Engineer: The target is a DUF370 domain-containing protein from Ruminococcus albus: MIAKISNDFIINTDEIRFILSCKSNSAKEIASNAKKNNTLINATKGKATKSIIVLKNNEVISSDYNPDTLFNKFSMTVNSNINDK

The starting minibinder is: SNERLRRAFELLSIAQSLVIKVAQGIDKKLAKKLFRAQQSLFEKFDKVSDDAEEIVYEFLKDMLKKLRRPVKKSGNREILRAYEKVYRAVKQ

Predicted starting complex, target first:
């Protein structure tokens, strides 16, 4: 299912391994390693990172949406995502 | 560095796929409650890494118990398959 994870970024929710709050030390380590390995995708567009999203292919996306906001987006149906502003 | 912490993350990633599918197809409120509990566990791992795997197993057992009837009643093959993947991970 397709979900918006920042203002300009959309992913397939089936590709998500897990998400973490940026408050976690594990999230900071994962993001740092992904940046070092050129597998970090910055989806914040200059806004503060609130979450990281680890994908099944081990790419990592930094998002300005917090985990609750992301989960609300993941739980929407296709019609709800289209109609929700 | 900690193999138990690494395994705890692996177990929770399997469970989060199920929780997302439950939110999409069965019960968004129950799934959101489970998701928040997962996020709380991830944050605890910074402090209690040696116990992380045991804490996750207990969470997964509770989650399976709460989801058993809703998932079975749904008849959805994708959600049933995701449920069974978590069940197998808890069993061994």
């Amino acid at each position: 299912m397709i979900a918006k994870i920042s203002n300009d970024f959309i992913i397939n929710t089936d590709e998500i391994r897990f998400i973490l709050s940026c408050k976690s030390n594990s999230a900071k380590e994962i993001a740092s390693n992904a940046k070092k390995n050129n597998t970090l995708i910055n989806a914040t567009k200059g806004k503060a990172t609130k979450s990281i999203i680890v994908l099944k292919n081990n790419e990592v996306i930094s998002s300005d949406y917090n985990p609750d906001t992301l989960f609300n987006k993941f739980s929407m149906t296709v019609n709800s995502n289209i109609n929700d502003k | 560095s900690n193999e138990r912490l690494r395994r705890a993350f692996e177990l929770l990633s399997i469970a989060q796929s199920l929780v997302i599918k439950v939110a999409q197809g069965i019960d968004k409120k129950l799934a959101k409650k489970l998701f928040r509990a997962q996020q709380s566990l991830f944050e605890k791992f910074d402090k209690v890494s040696d116990d992380a795997e045991e804490i996750v197993y207990e969470f997964l057992k509770d989650m399976l118990k709460k989801l058993r009837r809703p998932v079975k009643k749904s008849g959805n093959r994708e959600i049933l398959r995701a449920y069974e993947k978590v069940y197998r991970a808890v069993k061994q």

Analyst: All structures and binding outcomes here are computed predictions, not measurements.

Engineer: Would swapping A23P, K28R and Q39L into the binder be a gain or a loss?

Analyst: A large predicted loss, with no reliable pose. Proline probably distorts helix 1 where alanine met target F71 and S75, and leucine cannot keep glutamine's hydrogen bond to the target's I19 backbone.

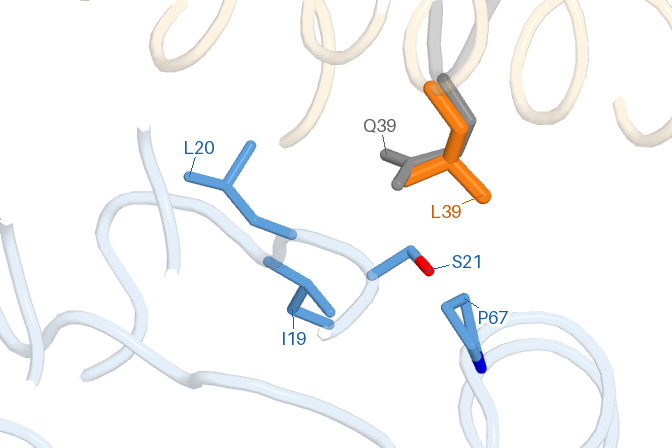
Q39L beside target I19, L20, S21 and P67, with the old side chain gray, the new orange and target residues blue. Here and below, any dashes link polar atoms that lie close in one sampled model; the text follows the consensus of the predictions, so the two can differ.

Engineer: I'm worried Q16R, V19E and F35Y might wreck binding. Should I be?

Analyst: Yes, binding is predicted to worsen sharply. Arginine moves a backbone hydrogen bond from target I19 to T13, and tyrosine adds one to P67. Glutamate only grazes target F71, which valine covered, and its charge probably suits that ring poorly.

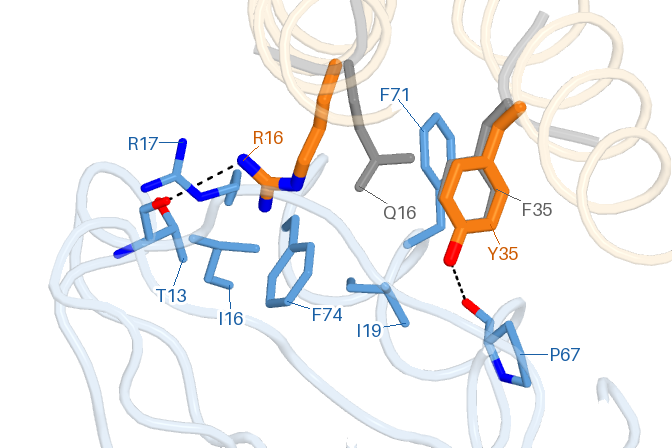
Q16R and F35Y near target T13, I16, P67 and F71.

Engineer: Is the S13W, F35I variant a stronger binder than the incumbent?

Analyst: No, it is predicted to be far weaker, and its placement is uncertain. Tryptophan may crowd serine's spot against target R17 and F18, while isoleucine may not span I19, P67 and F71 as phenylalanine does.

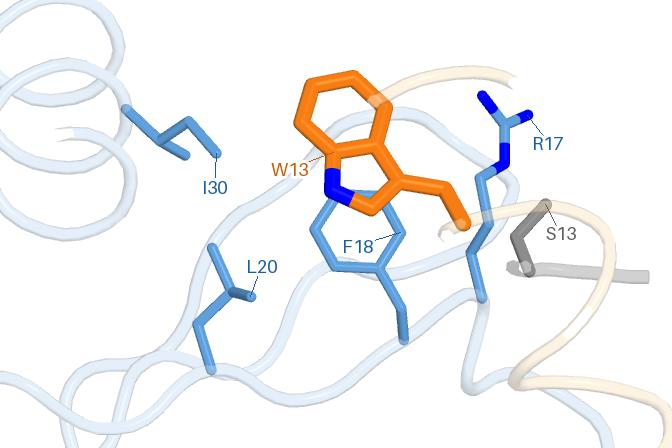
S13W near target R17, F18, L20 and I30.

Engineer: What is the net effect of I20M with A23L?

Analyst: A predicted gain, so both carry forward. Methionine keeps target F74 and reaches T13, while leucine adds F74 and V78 to alanine's F71 and S75. Fuller hydrophobic coverage seems to outweigh binder Q16 losing its backbone hydrogen bond.

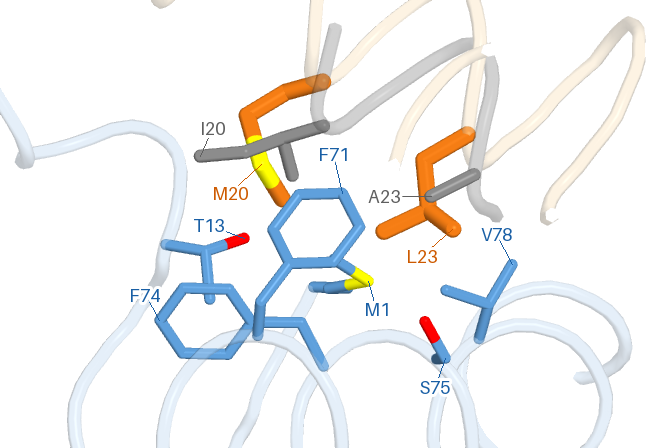
A23L and I20M near target T13, F71, F74 and V78.

Engineer: Should Q16F, L41T and E84R bind worse than the incumbent?

Analyst: No, better binding is predicted, and all three stay. Glutamine lay against target R17, whereas phenylalanine also covers the nonpolar I16 and I19. That plausibly helps, though the other swaps, which make no lasting target contact, could contribute. Binder K28 and D46 also gain hydrogen bonds.

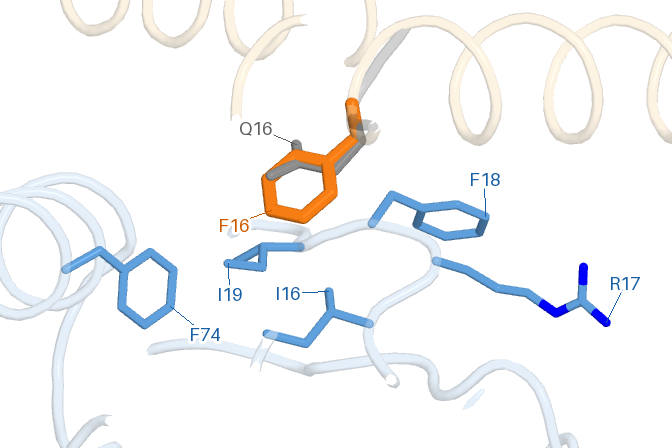
Q16F near target I16, R17, F18 and I19.

Engineer: Would one anticipate weaker binding from I26V with L34A?

Analyst: No, comparable binding is expected, and the incumbent stays. Neither position holds the target before or after. Binder R36 loses its salt bridge to target D68, apparently at little cost.

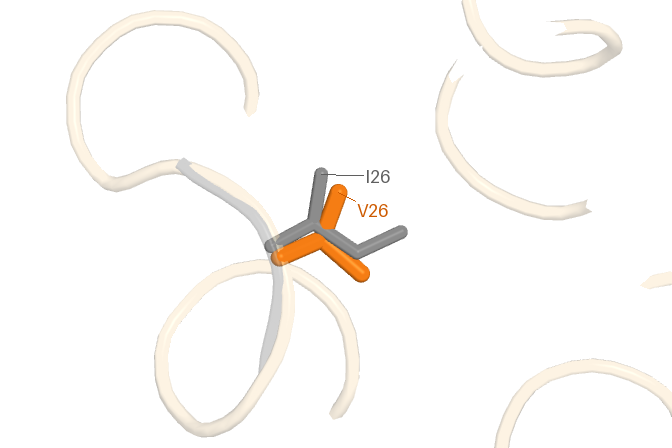
I26V, with no target residue close enough to draw.

Engineer: Would F9S, M20Q and F35Y be a gain or a loss?

Analyst: A predicted loss. Serine keeps target F18 but gives up S26 and I30, and glutamine only skims methionine's partners, target T13 and F74. Tyrosine's new bond to the target's P67 backbone seemingly cannot repay the lost nonpolar contact.

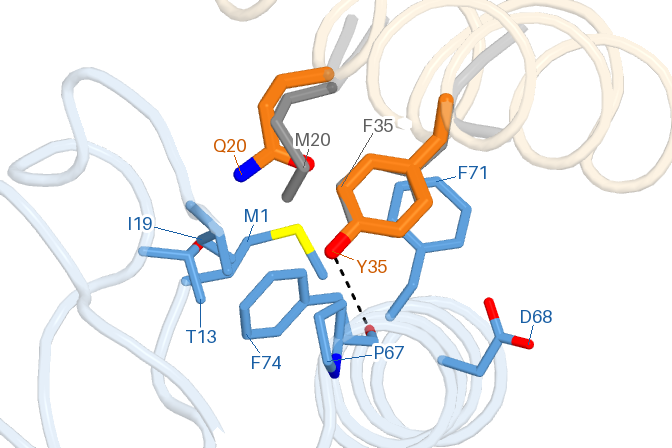
F35Y and M20Q near target T13, P67, F71 and F74.

Engineer: Should I worry that Q24K with L80E might wreck binding?

Analyst: No, predicted binding is about unchanged, and neither is kept. Lysine trades glutamine's contact with target M1 for a salt bridge to D14, perhaps an even exchange. Binder position 80 stays off the interface.

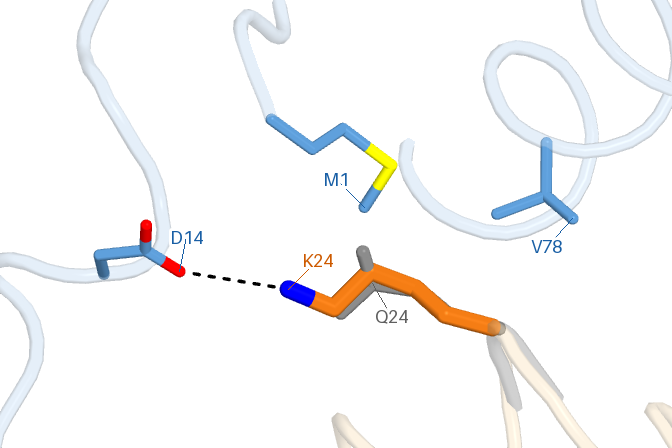
Q24K near target M1, D14 and V78.

Engineer: Is the I26M, A31Y, K32Q variant stronger than the incumbent?

Analyst: No, far weaker in the prediction. Tyrosine still meets target F71, but binder V19 and L23 lose that ring, suggesting the extra bulk pushes them off. Glutamine drops lysine's contact with target F71 and hydrogen bond to N72, while methionine stays clear of the target.

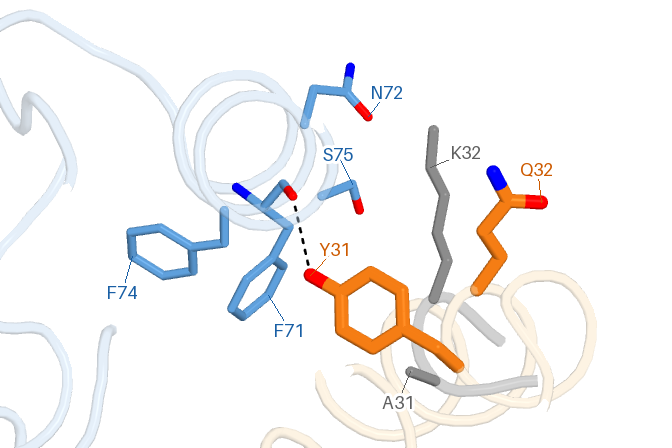
A31Y and K32Q near target F71, N72, F74 and S75.

Engineer: What net effect do K28V and F42L have?

Analyst: Essentially none is predicted, so the incumbent stands. Valine gives up lysine's contact with target V78 and hydrogen bond to N79, and leucine keeps target L20 but loses F18. Those lost contacts appear dispensable.

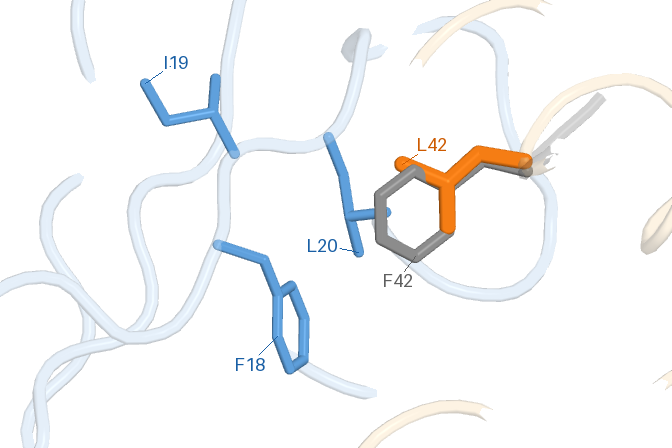
F42L near target F18, I19 and L20.

Engineer: Should A31G with F45V bind worse than the incumbent?

Analyst: Yes, it is modelled as far worse. Glycine scarcely reaches target F71, which alanine rested against, and binder V19 loses that ring too. Glycine may also loosen helix 2. Binder F45 only brushed target S26, so any cost from valine may lie in the fold.

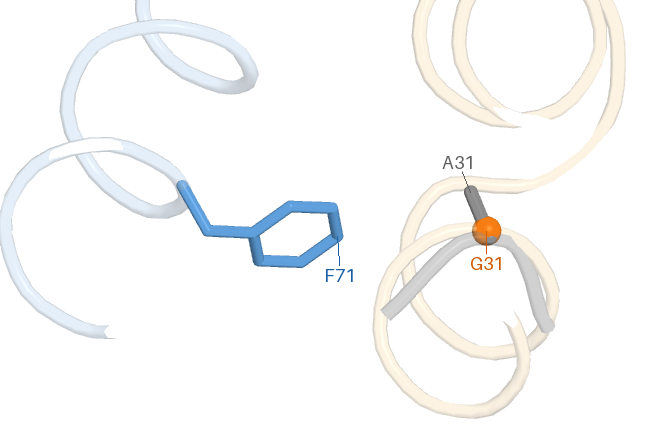
A31G beside target F71.

Engineer: Would one expect F16Y, K28S and R36F to bind less well?

Analyst: Yes, much weaker binding is expected. Tyrosine keeps target I16 and R17 but loses I19, perhaps because its hydroxyl fits that nonpolar spot poorly. Serine loses the hold on target V78 and N79, and phenylalanine replaces the D68 salt bridge with simple contact. This trial cannot separate those costs.

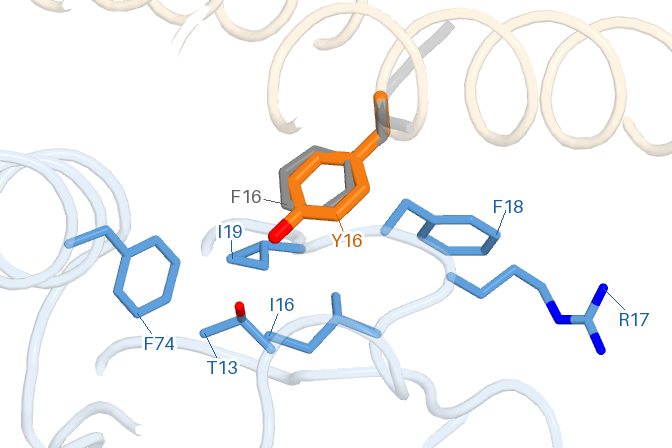
F16Y near target I16, R17, I19 and F74.

Engineer: Is A8G with L23R a gain or a loss?

Analyst: A computed loss. Arginine still lies on target F71 and F74 and bonds to their backbone, but loses leucine's S75 and V78 contacts. A charge probably suits this oily patch less well. Binder position 8 has no lasting target contact, though glycine could weaken its helix.

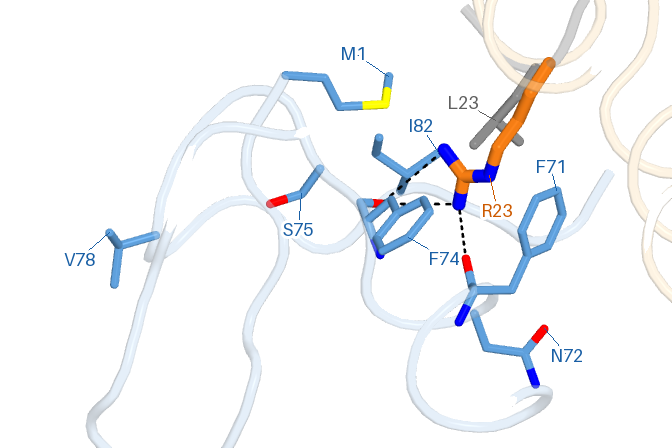
L23R near target F71, F74, S75 and V78.

Engineer: I'm worried about V19R, L23E and Q39N. Should I be?

Analyst: Yes, predicted binding falls steeply, leaving no trustworthy pose. Two hydrophobic residues that met target F71 become charged, and asparagine may be too short for glutamine's bond to the target's I19 backbone.

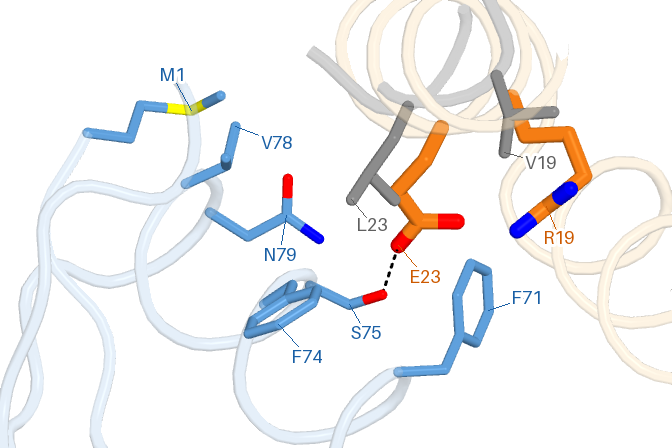
L23E and V19R near target F71, F74, S75 and V78.

Engineer: Does L12E with A31L make a stronger binder?

Analyst: No, a far weaker one is predicted. Binder position 12 only brushes target R17 either way. Leucine keeps alanine's contact with target F71, but binder V19 again loses it, suggesting a space sized for alanine.

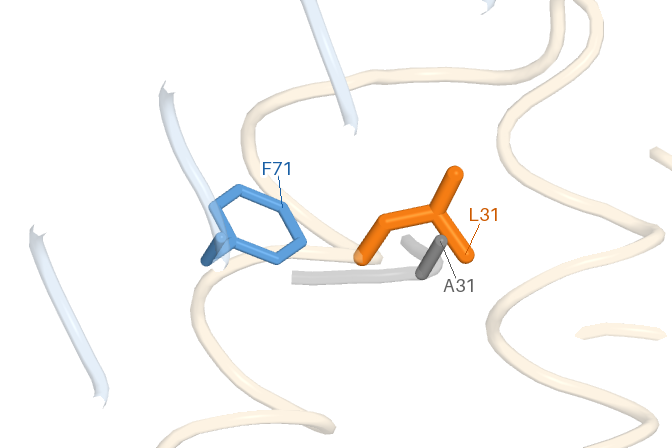
A31L beside target F71.

Engineer: What is the net effect of L23W with Q39Y?

Analyst: A large predicted loss, without a dependable pose to explain it. Tryptophan may overfill leucine's place among target F71, F74, S75 and V78, and tyrosine may not fit where glutamine bonds to target I19 beside P67.

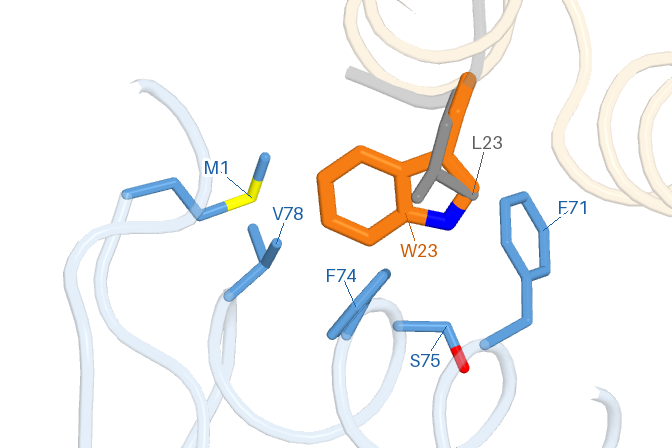
L23W near target F71, F74, S75 and V78.

Engineer: Should F9I with D46S bind worse than the incumbent?

Analyst: Yes, worse by prediction. Isoleucine holds target F18 but lacks the ring's reach to S26 and I30. Serine loses aspartate's hydrogen bonds to target S24, N25 and S26, at the start of a helix, where a negative charge is generally favorable.

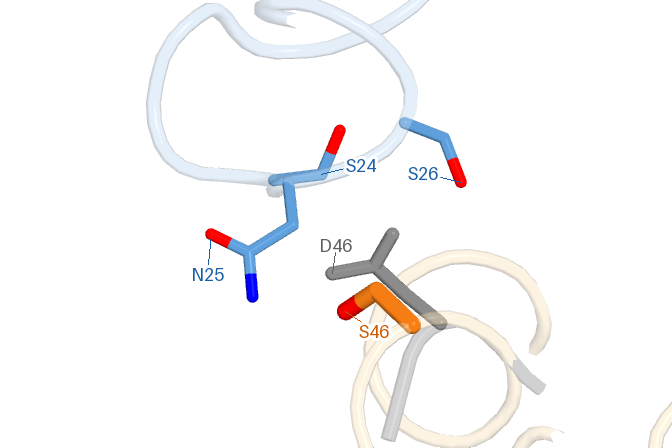
D46S near target S24, N25 and S26.

Engineer: Would one anticipate weaker binding from F9Y with K28N?

Analyst: No, comparable binding is expected, and neither is adopted. Tyrosine preserves the ring's contacts with target F18, S26 and I30 and adds a hydrogen bond to S26. Asparagine loses lysine's grip on target V78 and N79, which again seems expendable.

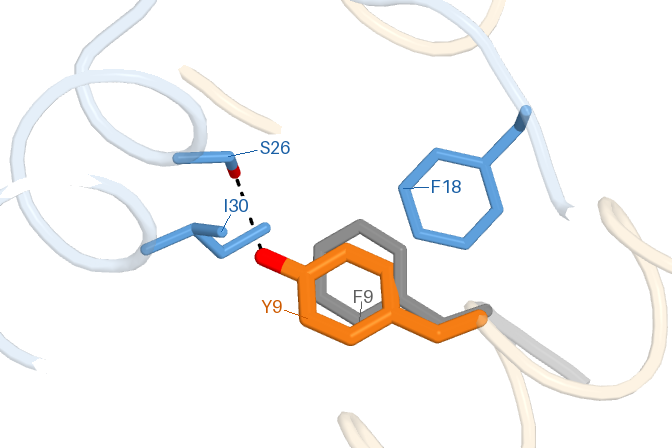
F9Y near target F18, S26 and I30.

Engineer: Would S40K with F42H be a gain or a loss?

Analyst: A predicted gain, and both are kept. Binder position 40 makes no lasting target contact either way, and histidine retains target L20 while losing F18. The contacts don't explain the improvement.

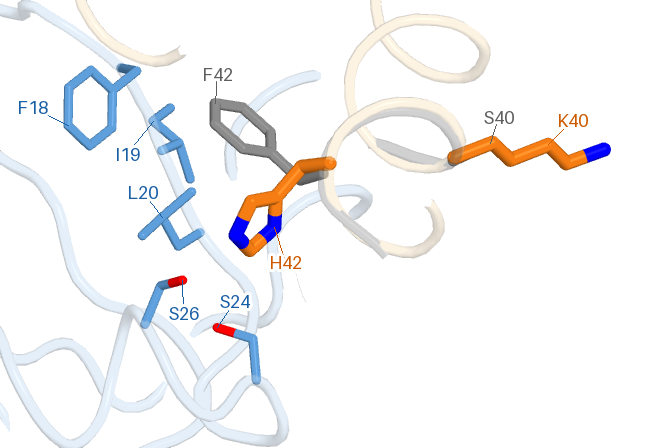
F42H and S40K with target F18, L20, S24 and S26.

Engineer: Which design is best overall?

Analyst: The one carrying Q16F, I20M, A23L, S40K, L41T, F42H and E84R, predicted to bind far better than the start, with a confidently modelled interface: SNERLRRAFELLSIAFSLVMKVLQGIDKKLAKKLFRAQQKTHEKFDKVSDDAEEIVYEFLKDMLKKLRRPVKKSGNREILRAYRKVYRAVKQ

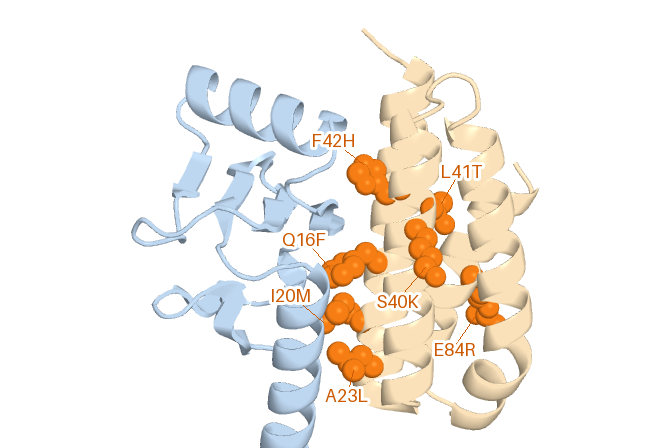
The final complex, with the target pale blue, the binder pale orange and side chains that differ from the start as orange spheres.

Engineer: What does this target want from a binder?

Analyst: Swaps always came together, so each position's role is inferred. The predictions favor hydrophobic cover from helix 1: binder F16 over target I16, R17 and I19, and binder V19, M20 and L23 across target F71, F74 and V78. Binder position 9 suits phenylalanine or tyrosine against target F18 and S26.

On helix 2, they favor binder A31 and F35 against target F71, binder Q39 bonding to the target's I19 backbone, and binder D46 bonding to target N25 and S26. Binder positions 24, 28 and 42 look more tolerant.

The predictions argue against charges at binder 19 or 23, proline or tryptophan at 23, tryptophan at 13, replacing glutamine at 39, and going either smaller or bulkier than alanine at 31.